# Mutating a nanobody against 5-hydroxyisourate hydrolase

The target was 5-hydroxyisourate hydrolase from Alphaproteobacteria: MGRLTTHVLDTALGKPAAGLSLSLWREQDGAFECIRTAATNSDGRVDAPLLEGDAFRAGVYELRFEAGAYLVASGADLPDPLFLDIIPLRFGIADESGHYHVPLLLSPFGYSTYRGS

The starting nanobody, numbered sequentially rather than by an antibody scheme, was: EVKLVESGGGLVQPGGSLRLSCAASGGTGQLMAQGWYRQTPGKQRDLVADILSFGKINYGDSVKGRFTISRDNTKNTVYLQMNSLKPEDTAVYYCARLLFVDKDGVFTVEFYWGQGTQVTVSS

Computed backbone of the complex, before any changes:
Amino acid sequence: MGRLTTHVLDTALGKPAAGLSLSLWREQDGAFECIRTAATNSDGRVDAPLLEGDAFRAGVYELRFEAGAYLVASGADLPDPLFLDIIPLRFGIADESGHYHVPLLLSPFGYSTYRGS
Amino acid sequence: EVKLVESGGGLVQPGGSLRLSCAASGGTGQLMAQGWYRQTPGKQRDLVADILSFGKINYGDSVKGRFTISRDNTKNTVYLQMNSLKPEDTAVYYCARLLFVDKDGVFTVEFYWGQGTQVTVSS
């Protein structure tokens, strides 16, 4: 069965982004519901998959990363207001047997994501 | 296992140039990013330049316009051309790879590091 995972890397400092809070939202009838909250561990991962088993279903999802709070805590020299604060990543799950790995490569003025294979 | 070997560091006068090389071998993960970081004693490691797997290049603000990152995928080697060097560029320079790996069914993204090469810019 499929599962959803993430991994946050601090590419400005070249290390995992530990203690970064995030939430997973699922589209239902044109609106998004928060279905999971989590924080990254010392390796920049969430200890358990964000979705697995019967909860892993096709649909439209959005990860919301609290990147601003992490960046402030990391001691970066940042503007006010922050350039990056909450980073939303909206994506689709079509294959219910697939592993979806949606990492975030984060720096204070840029980010990248893609589906890992 | 991933092995990264840096070369090309050394002592140079201000305004001079150096070219760093990093040869990679081993490892089975998918390459997500590769590049160079630097660290001075007592400070955190900072990005100098990287190339993302889809080709986007990023530079640290203090090196833009002076440093150029490039790669030769046939040799699994990344290069850093450093021009117009300043004393503040003095640091240990580390080659890095960011790989997507499958560890017993758990997909992860991990940094792999070389041992570092010293660059010293002084008159």

All structures and binding effects here were model predictions, and experiments might show something different.

1. In our computational screen, the binder mutation F107L was predicted to leave binding about unchanged. In the starting nanobody, our first working design, F107 of the CDR3 loop lay against target H99, H101 and S117. The smaller leucine kept only H101, while binder E110 gained a salt bridge to target R45, which may have offset the loss. F107 stayed.

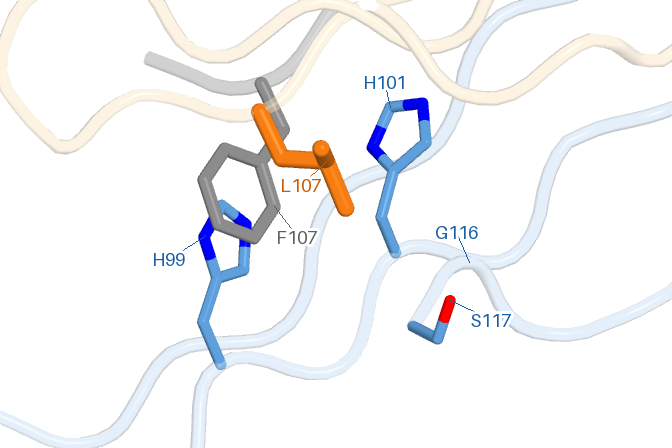
F107L beside target H99, H101 and S117, with the old side chain gray, the new one orange and target residues blue. Here and below, any dashes link polar atoms that lie close in one sampled model; the description keeps to bonds found in a majority of the models.

2. The F107Y variant was expected to associate with the target about as readily as the working design. Tyrosine kept the ring's contacts and added a hydrogen bond to the backbone of target S117, but binder F100 lost touch with that same serine. The extra bond brought no evident net benefit, and the mutation was not kept.

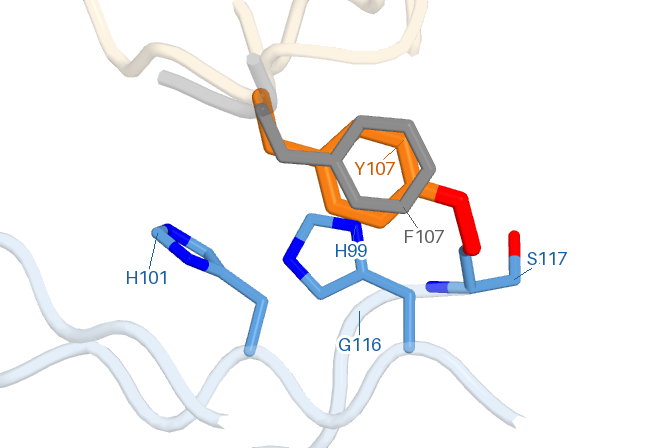
F107Y with target H99, H101, G116 and S117.

3. The L98F/F100Y change, also in CDR3, hurt predicted binding badly. Binder L98 had rested on target L105, and binder F100 on target H101, G116 and S117. The variant could not be placed reliably on the target, so there were no new contacts to read. Both side chains grew, making crowding plausible, but neither could be blamed alone. The pair was dropped.

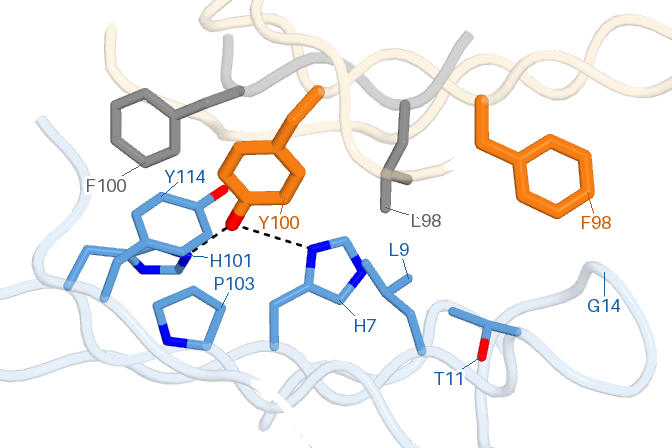
L98F/F100Y near target L9, T11, H101 and Y114.

4. The computed affinity of the L98I/V109P variant, set against the working design, came out ahead. Binder I98 only grazed target L9, T11 and L105. At CDR3 position 109, proline preserved valine's backbone hydrogen bond to target H7 and its packing against L9 and P103, while trading packing on H7 for L105. Nearby, binder V106 and F107 gained contacts, and F100 and G105 lost some. Proline may have steadied the loop over this nonpolar patch, though neither mutation was tested alone. Both entered the working design.

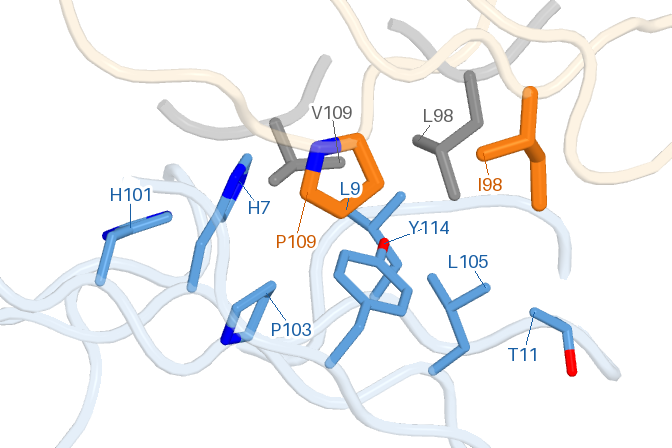
L98I/V109P among target H7, L9, T11, P103 and L105.

5. In comparison to this working design, the binder carrying F100Y/F107L showed essentially no change in modelled affinity. Binder F100 had been touching target Y114 and G116, and tyrosine kept only Y114. Binder L107 retained phenylalanine's packing and backbone hydrogen bond with target G116, an interaction that apparently needed no ring. Binder M32 and T108 lost contacts, so the even result was not fully explained. Neither mutation was carried forward.

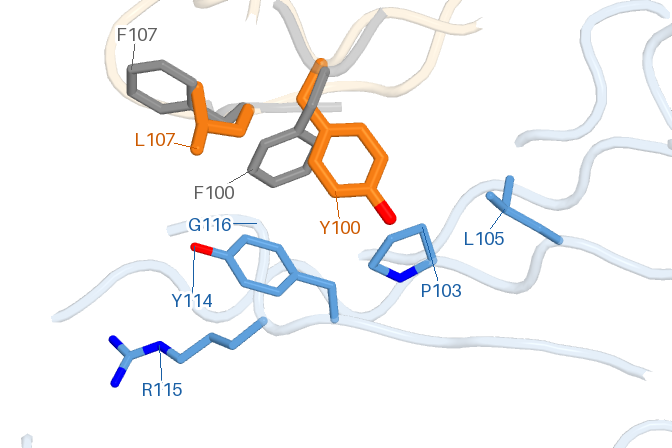
F100Y/F107L beside target P103, Y114 and G116.

6. The E110M substitution reduced predicted affinity for the target. This CDR3 glutamate had formed a salt bridge with target R45, whereas the uncharged methionine merely brushed R45 and H7. The likely cost was the loss of a negative partner for the arginine, with little packing in return. The working design kept E110.

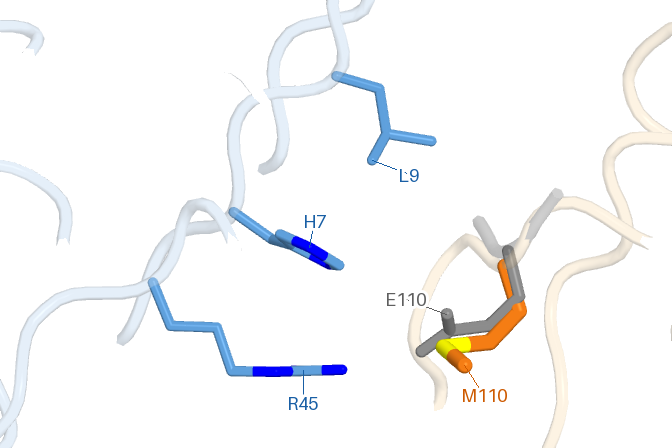
E110M with target H7, L9 and R45.

7. In the screen, the CDR3 pair T108D/F111H was predicted to weaken binding. Aspartate kept threonine's hydrogen bonds to target H7 and H101 and added a salt bridge to R45. Histidine still met target L9 and G14 but lacked phenylalanine's contact with K15, and binder Q44 and F107 each lost a hydrogen bond. Those losses may have outweighed the new bridge, although the two mutations' effects could not be separated. Both were set aside.

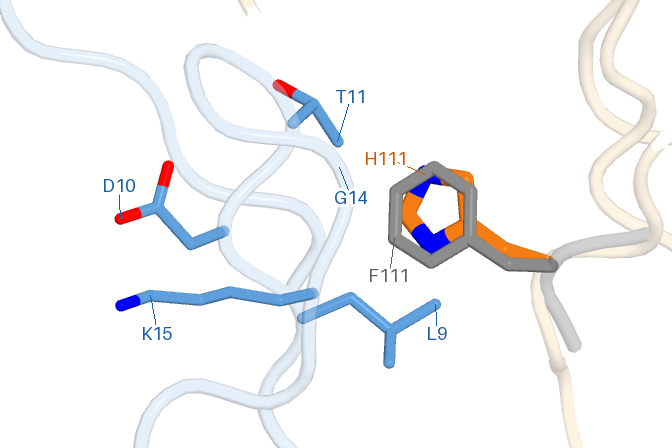
The F111H mutation beside target L9, T11, G14 and K15.

8. The V106E variant was modelled as associating more readily than the working design. Valine, in CDR3, had leaned on target H99 and H101. Glutamate stayed against H99 while forming a hydrogen bond to target T5 and a salt bridge to R45, so its reach and charge probably suited this polar region. Elsewhere, binder F111 picked up target T11, and binder F107 let go of target G116. V106E joined the working design.

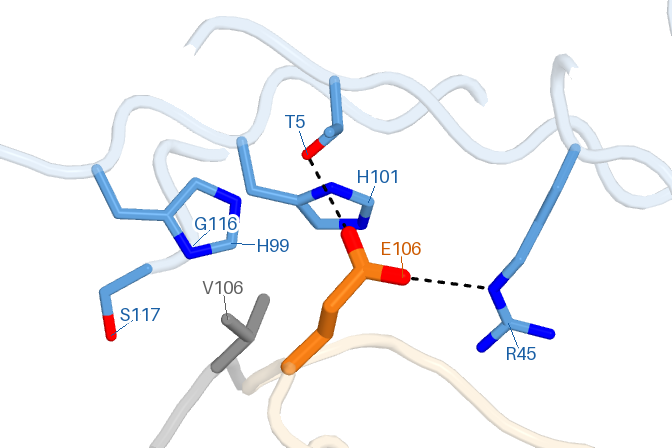
V106E among target T5, R45, H99 and H101.

9. The T108R change hurt computed binding. Arginine still lay against target H101, but it gave up threonine's hydrogen bonds to H7 and H101 and put a positive charge next to target R45. Binder F111 also slipped off target T11. Repulsion and the missing bonds were both plausible causes, and T108 remained.

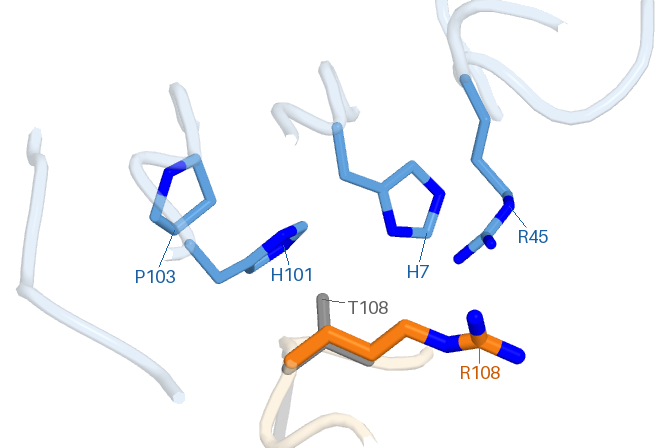
T108R with target H7, R45 and H101.

10. The predicted affinity of the F100E/F111R variant came out far behind that of the working design. Binder F100 had covered target P103, Y114 and G116, and binder F111 had covered target L9, T11, G14 and K15. With both rings replaced by charged side chains, no dependable bound arrangement emerged. Burying a charge is generally costly, but this variant alone could not show which position was responsible. It went no further.

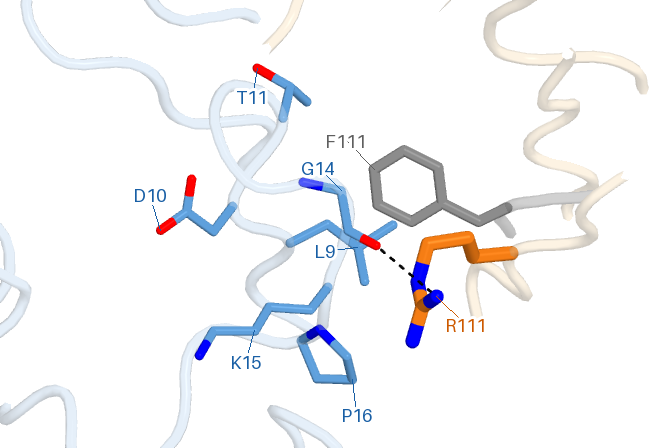
The F111R mutation near target L9, D10, G14 and K15.

11. Compared with the working design, the binder carrying F111M showed a large loss of modelled affinity. Methionine held on to target G14 alone, leaving L9, T11 and K15. Binder E106 also lost its packing on target H99, and binder K103 came close to the similarly charged target R45. Since methionine is also nonpolar, the site seemed to need phenylalanine's broad, flat ring as well as its hydrophobicity. F111 stayed.

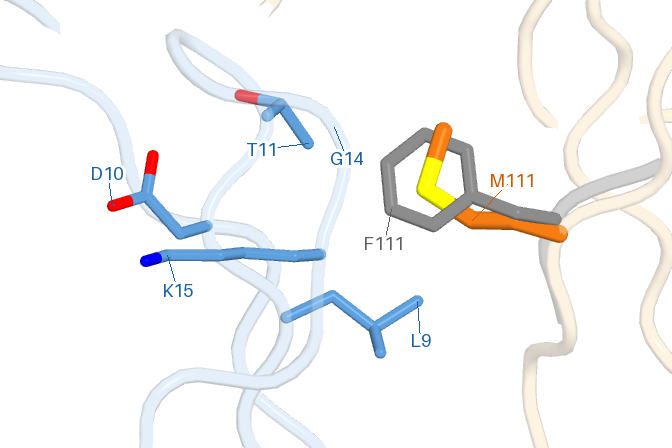
F111M beside target L9, T11, G14 and K15.

12. The I98W substitution sharply reduced expected affinity and was discarded. Isoleucine had made only glancing contact with target L9, T11 and L105, and tryptophan yielded no trustworthy model of the complex. Light contact, it seemed, did not imply spare room. A size limit at binder position 98 would also fit the earlier variant containing L98F.

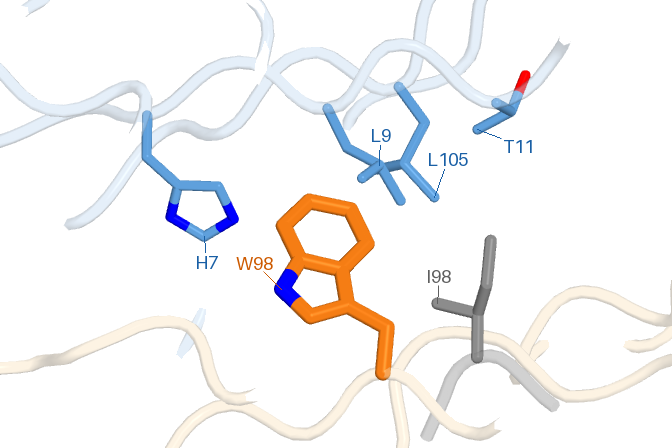
I98W near target H7, L9, T11 and L105.

13. In our screen, F100E alone was predicted to strengthen binding. Glutamate gave up the ring's contacts with target P103 and G116, but stayed against Y114 and formed a hydrogen bond to it. Binder E106 gained a hydrogen bond to target H99, although binder K103 approached target R45 and binder F111 lost target T11. A carboxylate is a good partner for a tyrosine hydroxyl, which may explain the gain. F100E entered the working design, and the result pointed to F111R as the liability in variant 10.

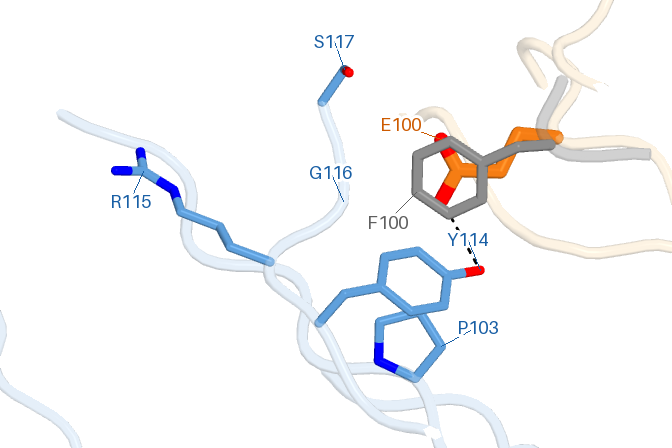
F100E with target P103, Y114 and G116.

14. The E100I/P109M variant was computed to associate far less readily than the working design. Isoleucine abandoned target Y114, hydrogen bond included, and settled against H101. Methionine kept all of proline's contacts and added packing on target H7. Other contacts shifted both ways, with binder S53 gaining a hydrogen bond to target Y114 and binder E106 losing its bond to target T5. The contacts did not readily explain so large a drop, and losing proline's rigidity may have contributed. Neither mutation was kept.

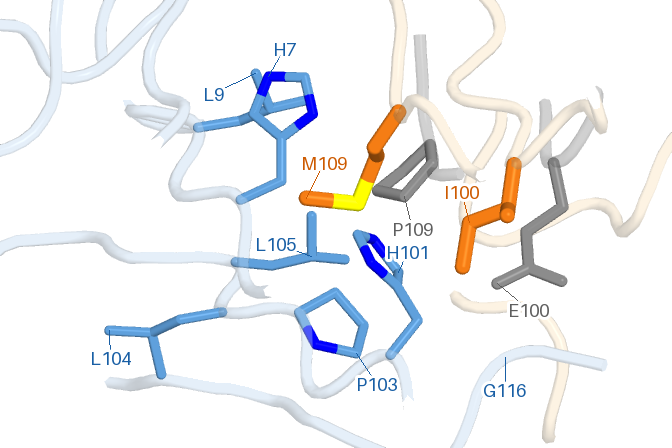
E100I/P109M among target H7, L9, H101, P103 and L105.

15. The F107K change was roughly neutral for predicted binding. By now binder F107 rested only on target S117, and lysine just skimmed H101, G116 and S117. Together with the leucine and tyrosine variants, this suggested that little depended on this side chain. The working design kept F107.

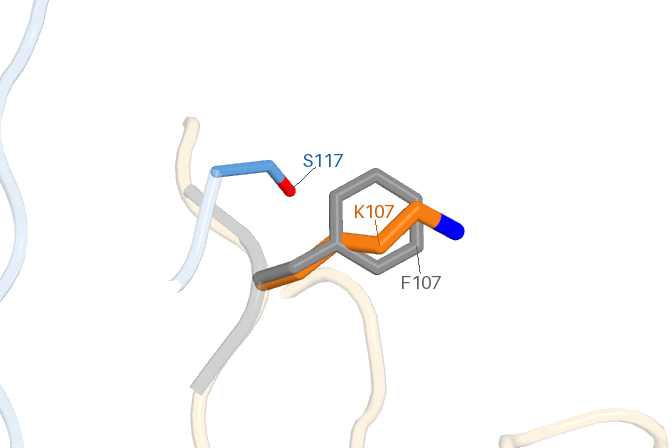
F107K beside target S117.

16. The modelled affinity of the K103D/G105T variant, set against the working design, came out ahead. In CDR3, K103 had held a positive charge near target R45, and aspartate turned that encounter into a salt bridge. Binder G105 had been only loosely in touch with target R3 and H99, whereas T105 made a backbone hydrogen bond to R3. Charge reversal was an appealing explanation, but either mutation could have contributed. Both were carried forward.

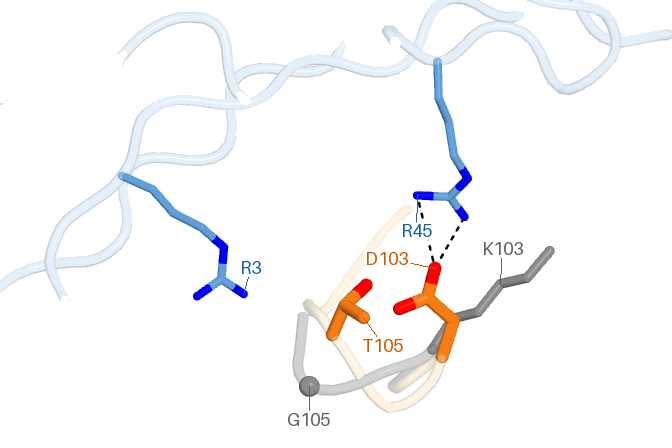
K103D/G105T with target R3 and R45.

That variant was the best overall, carrying L98I/F100E/K103D/G105T/V106E/V109P. It had a confidently modelled interface and was predicted to bind far better than the starting nanobody.

Its sequence was: EVKLVESGGGLVQPGGSLRLSCAASGGTGQLMAQGWYRQTPGKQRDLVADILSFGKINYGDSVKGRFTISRDNTKNTVYLQMNSLKPEDTAVYYCARILEVDDDTEFTPEFYWGQGTQVTVSS

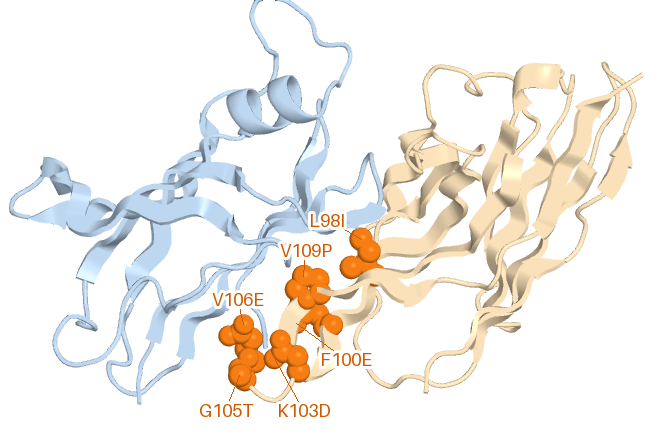
The whole final complex, with the target pale blue, the binder pale orange and side chains that differ from the start as orange spheres.

So what did this target want from a binder? The predictions favored a nonpolar core, with binder F111 spread over target L9, T11, G14 and K15, and binder P109 on target L9, P103 and L105, alongside a modest aliphatic residue at binder position 98. Framework residues Y37, Q44, L47 and W113, never varied here, held the target stretch from T11 to K15.

Around that core, the predictions favored acidic and hydrogen-bonding side chains. Binder D103, E106 and E110 all paired with target R45, binder E100 bonded to target Y114, and binder T108 to target H7 and H101. Binder position 107 tolerated every replacement tried. The predictions argued against replacing the phenylalanine at 111, putting a bulky aromatic at 98, removing the acid at 110, exchanging E100 and P109 together, or bringing positive charge near target R45. Even an added salt bridge to that arginine did not guarantee a predicted gain when other contacts were lost.